Interviewer: The target is a DUF615 domain-containing protein from Gammaproteobacteria: MNELKPSKSAKKRKYIALQKLGEKIIDLKQSDIDRLPLEENLRDAILEAKQIKSHNALRRQKQYIGKLMRFIDAELIDNELNKLSN

The starting minibinder is: MTKEEIRELRRRLRRAKTSTMRAIAFVDERNPEGGSELYAIIDDLLDIAVPLSIILDKLRKMLQ

This is the structural model for those sequences.
């Protein structure tokens, strides 16, 4: 059984984690989202996602948000999310 | 650039981003079953929309 090379698998895992992080933010209550240091484009995309009722449109919006998450300081966001749980 | 020129550039790029997102919706509407080839096309279109969003945000900050 041959193993996959780590760099390809590691990159895929990172992008999946960023998309899941974006989805987690979408599911937060609005008061918590307001406290996060989100750039306006990402904030607007997340708020739009909360209003989407179509399954397909929501899936595409989540994919879009996941790609935007690749350009932010994810560590900063994770730190702020940990503060919300305290 | 003047603030008027920045606003005009933002209008043009917003139209480009909107057209890209509408193209994705058109593909989904006409091809509900999808497939791996269409998935790649949609993924590439989303990859086009992302830098437009980033540029628009940069231009907005220039108006502040």
């Amino acid at each position: 059984m041959n193993e996959l090379k780590p760099s390809k698998s590691a990159k895929k895992r990172k992008y999946i984690a960023l998309q899941k992080l974006g989805e987690k933010i979408i599911d937060l209550k609005q008061s918590d989202i307001d406290r996060l240091p989100l750039e306006e484009n990402l904030r607007d995309a997340i708020l739009e996602a909360k209003q989407i009722k179509s399954h397909n449109a929501l899936r595409r919006q989540k994919q879009y948000i996941g790609k935007l998450m690749r350009f932010i300081d994810a560590e900063l966001i994770d730190n702020e999310l940990n503060k919300l749980s305290n | 650039m003047t603030k008027e020129e920045i606003r005009e550039l933002r209008r043009r790029l917003r139209r480009a981003k909107t057209s890209t997102m509408r193209a994705i919706a058109f593909v989904d509407e006409r091809n509900p079953e999808g497939g791996s080839e269409l998935y790649a096309i949609i993924d590439d279109l989303l990859d086009i929309a992302v830098p437009l969003s980033i540029i628009l945000d940069k231009l907005r900050k220039m108006l502040q």

Designer: All structures and binding outcomes here come from computed models of the complex, not from measurements.

Interviewer: Characterise the binding outcome of the binder mutations L46Y and S53T together.

Designer: Predicted binding is severely impaired. Binder L46 lies against target Q63, Y64 and K67, while S53, also on helix 2, hydrogen-bonds to target N41 and Y64. The candidate has no reliable docked position. Extra bulk may crowd this face, but neither mutation can be blamed individually.

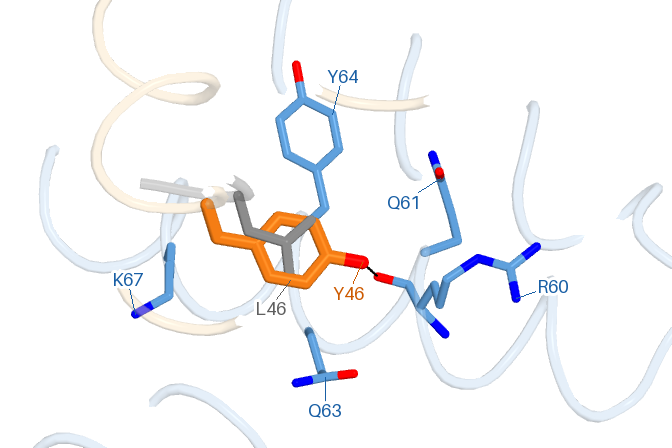
L46Y is shown near target R60, Q61, Q63, Y64 and K67, with the old side chain gray, the new one orange and target residues blue. Each close-up shows one of several predicted models, with close polar atoms joined by dashes; the text goes by what most predictions agree on, which may be fewer bonds.

Interviewer: Does S53M render the binder less effective at binding the target?

Designer: Yes, it is predicted to be far less effective. Methionine replaces the small serine beside target N41 and Y64, and the complex can no longer be modelled with confidence. I infer that a long side chain has too little room there.

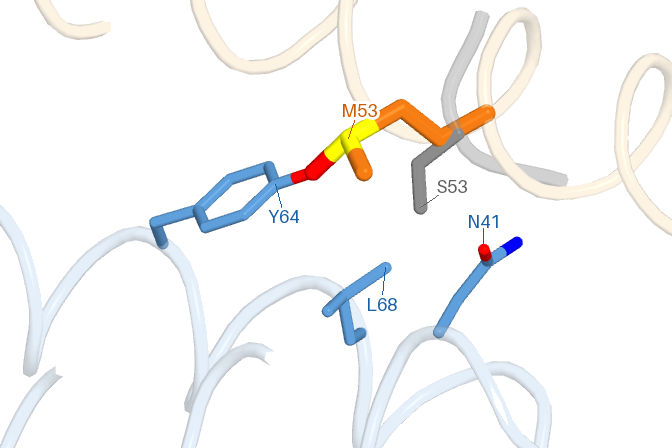
S53M is shown beside target N41, Y64 and L68.

Interviewer: Tell me whether the R60Y candidate gains or loses affinity.

Designer: Neither; predicted affinity is about unchanged. Binder R60, late in helix 2, forms a salt bridge with target E40. Tyrosine keeps the packing without the charge. Meanwhile binder R10 pairs with E40 and binder D57 hydrogen-bonds to its backbone, which may compensate. The starting sequence remains the working design.

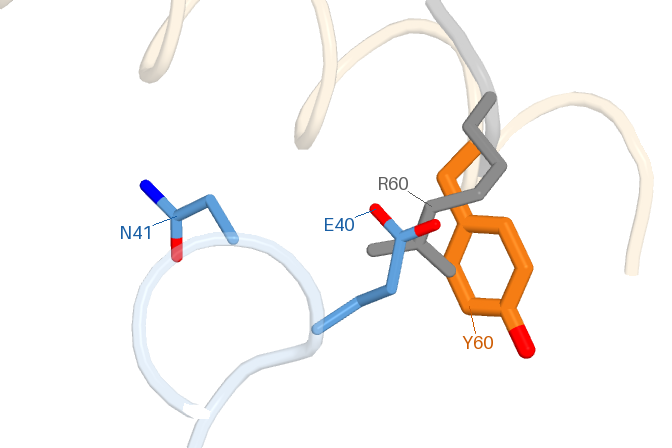
Binder R60Y is shown with target E40 and N41.

Interviewer: Is D57A a gain-of-affinity mutation?

Designer: No, computed affinity stays about level. Binder D57, on helix 2, sits near the like charges of target E39 and E40. Alanine removes that charge and still touches target N41, so the repulsion seems to cost little. The mutation is not kept.

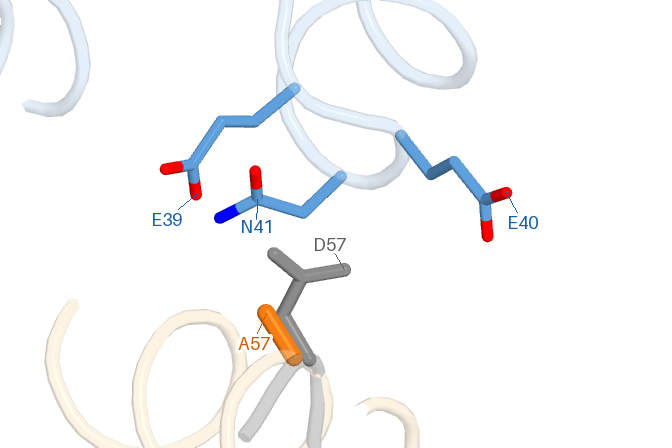
D57A is shown with target E39, E40 and N41.

Interviewer: Does Y39Q with D47L represent an improvement in binding?

Designer: No; modelled binding is neither better nor worse. On helix 2, binder Y39 only grazes target Q63, whereas glutamine hydrogen-bonds to it. Leucine at 47 still rests against target K67 but gives up the salt bridge. Elsewhere, binder D28 gains a bridge to target R59, and packing around target R60 rearranges. Gains and losses may cancel, and neither mutation is retained.

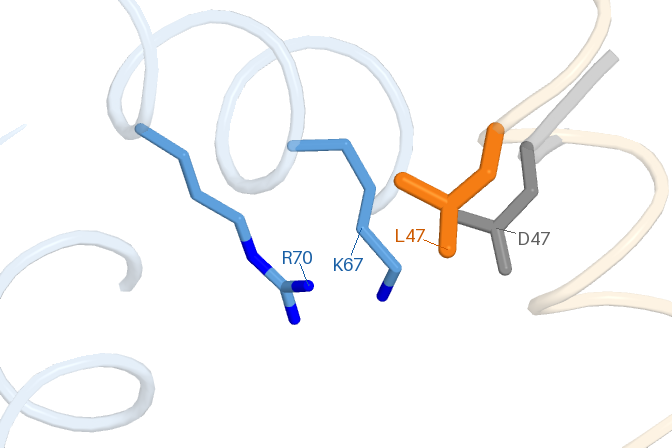
D47L is shown near target K67 and R70.

Interviewer: What happens to binding if we go with S19G?

Designer: It is predicted to weaken. Neither residue at this helix 1 position makes a lasting target contact, yet the binder shifts. Its D28 and I42 lose target R60, while its R10 and K17 find new partners. Glycine may loosen the helix, but local contacts don't explain the result.

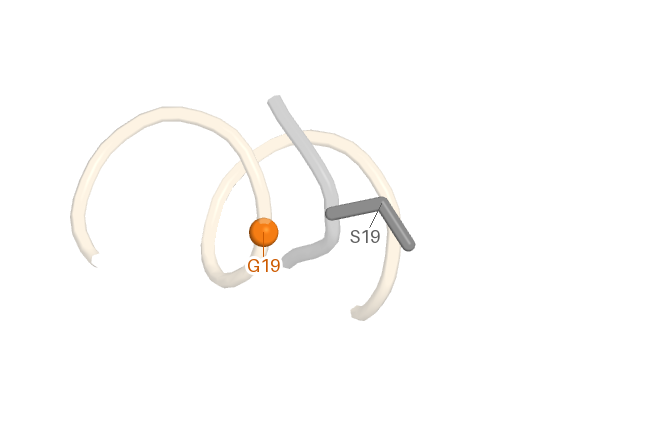
S19G is shown with the old binder laid onto the new pose, and no target residue near enough to draw.

Interviewer: Characterise the outcome of D28L with K61A.

Designer: Predicted binding is impaired. Leucine at 28, on helix 1, still touches target R60 but cannot form aspartate's salt bridge. Alanine at the end of helix 2 loses lysine's bridge to target E39. The lost charge pairs are a plausible cause, though their shares can't be separated.

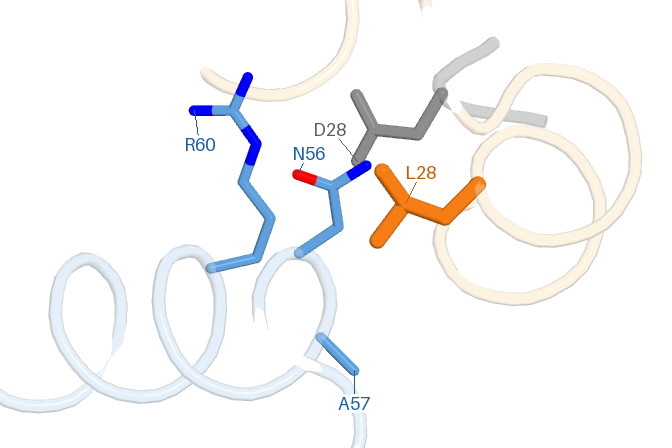
D28L is shown with target N56, A57 and R60.

Interviewer: Do S53L and D57K make the binder less effective?

Designer: Yes, far less, according to the prediction. Binder S53 and D57 both meet target N41, and with the replacements no dependable arrangement emerges. Lysine might seem suited to the acidic target residues nearby, but leucine may overfill position 53, as proposed for methionine. This pair cannot reveal lysine's own effect.

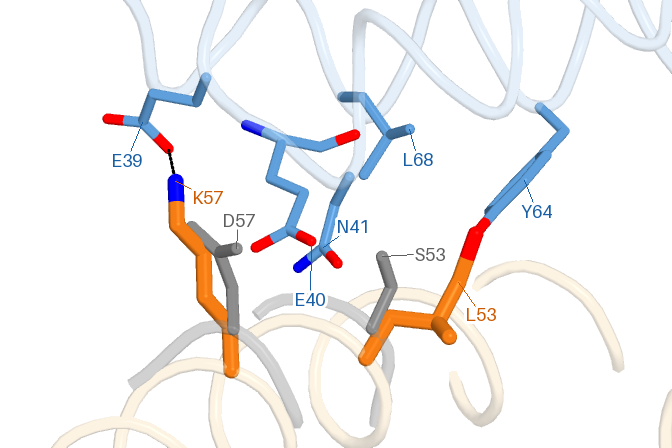
D57K and S53L are shown with target E39, E40, N41, Y64 and L68.

Interviewer: Tell me whether S53A gains or loses affinity.

Designer: Neither; expected affinity is much the same. Alanine gives up serine's hydrogen bonds and only brushes target N41, Y64 and L68. Those bonds therefore look dispensable, and the contrast with methionine suggests that small size matters more. The working design keeps its serine.

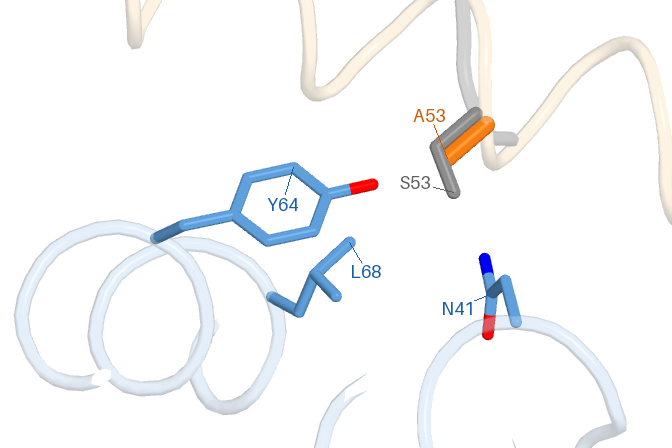
S53A is shown beside target N41, Y64 and L68.

Interviewer: Is I42V with I54P a gain-of-affinity pair?

Designer: No, it sharply reduces predicted affinity. Both helix 2 positions keep their partners, target R60 and F71 respectively, but binder L46 loses target Q63 and binder A49 loses target Y64, amid other repacking. Proline lacks the backbone hydrogen that helices use for bonding, so distortion is plausible, although the shorter valine may contribute.

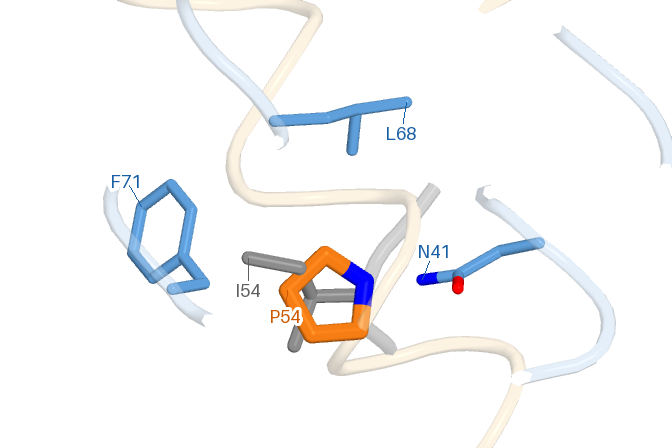
I54P is shown with target N41, L68 and F71.

Interviewer: Does L46Y with V50F represent an improvement?

Designer: No, a large predicted regression. Binder L46 and V50 together cover target Q63, Y64, K67, L68 and F71. With aromatic rings in their place, the binder's placement becomes uncertain. The helices probably sit too close to accommodate both rings.

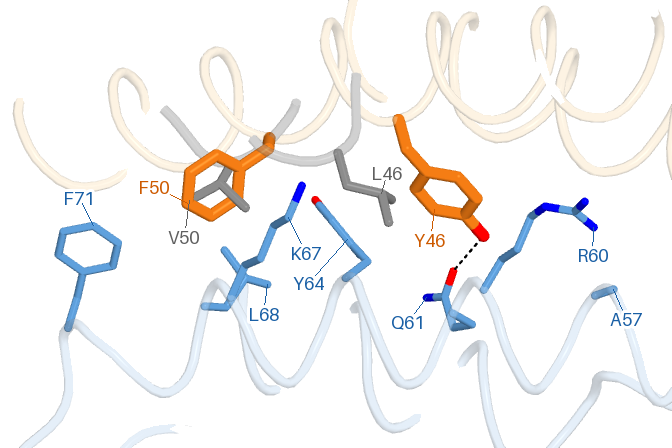
V50F and L46Y are shown with target residues including Y64, K67, L68 and F71.

Interviewer: What happens if we go with I42M and D57K?

Designer: Modelled binding gets much weaker. Binder I42 normally leans on target R60 and D57 on target N41, but this candidate gives no trustworthy complex to inspect. Both candidates containing D57K fare badly, which makes it suspect, though each carries another mutation.

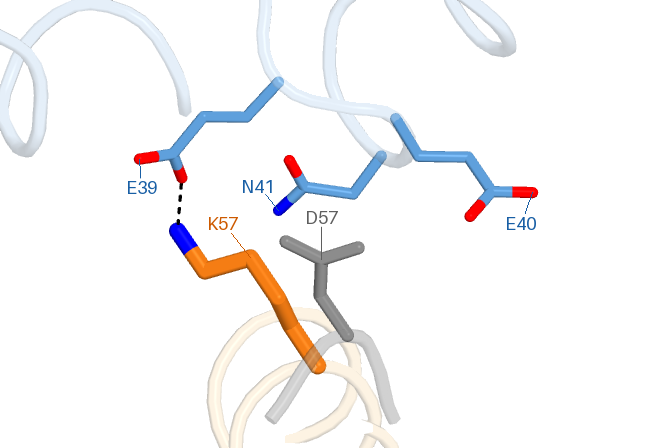
D57K is shown near target E39, E40 and N41.

Interviewer: Characterise the binding outcome of Y39E.

Designer: Predicted binding is greatly improved. Where tyrosine scarcely reaches target Q63, glutamate forms salt bridges with target R59 and R60. A negative charge suits these neighbouring arginines. Neutral glutamine brings no net gain alongside D47L, which is consistent with charge being the useful feature. Y39E enters the working design.

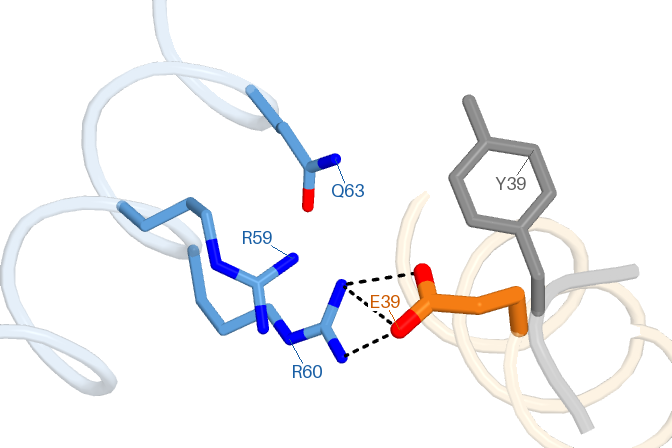
Y39E is shown with target R59, R60 and Q63.

Interviewer: Does adding V50F and S53V render that design less effective?

Designer: Yes, much less effective in the prediction. Binder V50 nestles among target Y64, K67, L68 and F71, with binder S53 a helical turn away. Enlarging both leaves no convincing bound pose, again suggesting limited space. The working design keeps only Y39E.

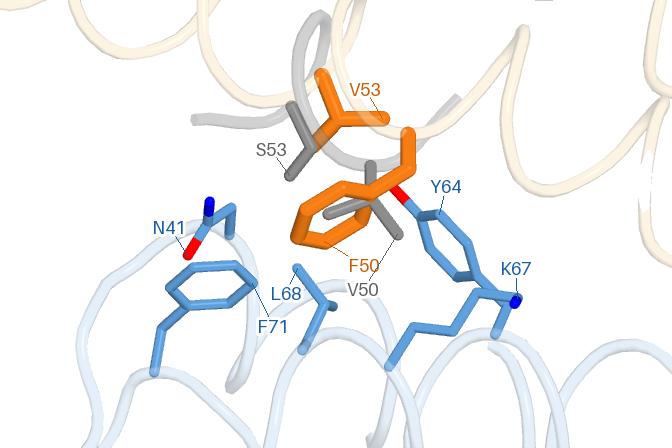
V50F and S53V are shown with target N41, Y64, K67, L68 and F71.

Interviewer: Tell me whether L46I gains or loses affinity.

Designer: Neither; computed affinity is roughly unchanged. Isoleucine meets target Q63, Y64 and K67 just as leucine does, and binder D28 picks up a contact with target N56. A hydrophobic side chain of equal size appears acceptable, but L46 stays.

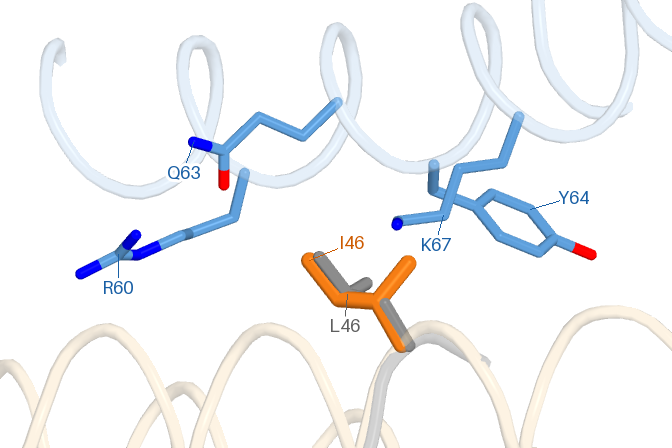
L46I is shown with target R60, Q63, Y64 and K67.

Interviewer: Is M21F with S53A a gain-of-affinity pair?

Designer: Yes, predicted affinity improves. On helix 1, phenylalanine takes over methionine's contact with target Y64. Alanine at 53 trades serine's hydrogen bonds for packing against target N41, while binder D28 loses its packing against target R60 but keeps the salt bridge. Since S53A alone is neutral in the starting design, the aromatic ring against Y64 may supply the gain, but no candidate isolates M21F. Both mutations are carried forward.

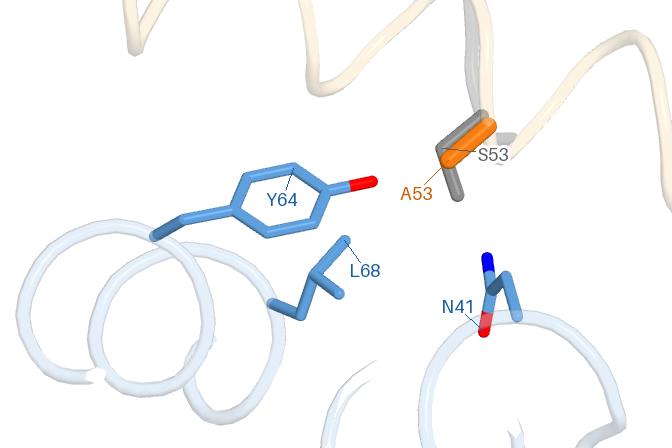
S53A is shown with target N41, Y64 and L68.

Interviewer: Which design comes out best overall?

Designer: The one carrying M21F, Y39E and S53A, which has a confidently modelled interface and is predicted to bind far better than the start: MTKEEIRELRRRLRRAKTSTFRAIAFVDERNPEGGSELEAIIDDLLDIAVPLAIILDKLRKMLQ

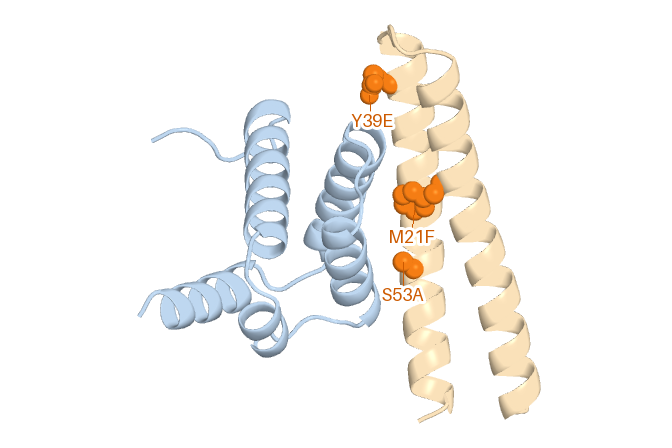
The final complex is shown with the target pale blue, the binder pale orange, and the M21F, Y39E and S53A side chains as orange spheres.

Interviewer: What does this target want from a binder?

Designer: The predictions favor a closely fitted hydrophobic centre with complementary charges around it. In the centre, binder L46, A49, V50 and I54 cover the target helix around Y64, K67, L68 and F71. Modest aliphatic side chains suit this face, with leucine or isoleucine at 46. Binder position 53 does best when small, and alanine there is favored together with phenylalanine at 21.

Around that centre, the clearest predicted gain is glutamate at binder position 39, facing target R59 and R60. Binder D28 also pairs with target R60, and binder D43 and D47 with target K67. At the other end, binder R60 and K61 meet target E40 and E39. Not every bridge looks essential, since candidates lacking the one at binder position 47 or 60 hold level.

The predictions argue against a long side chain at binder position 53, aromatic rings at 46 and 50 together, glycine at 19, and removing the charges at 28 and 61 together. Proline at 54 and lysine at 57 also deserve caution, though the evidence against them comes only from paired mutations.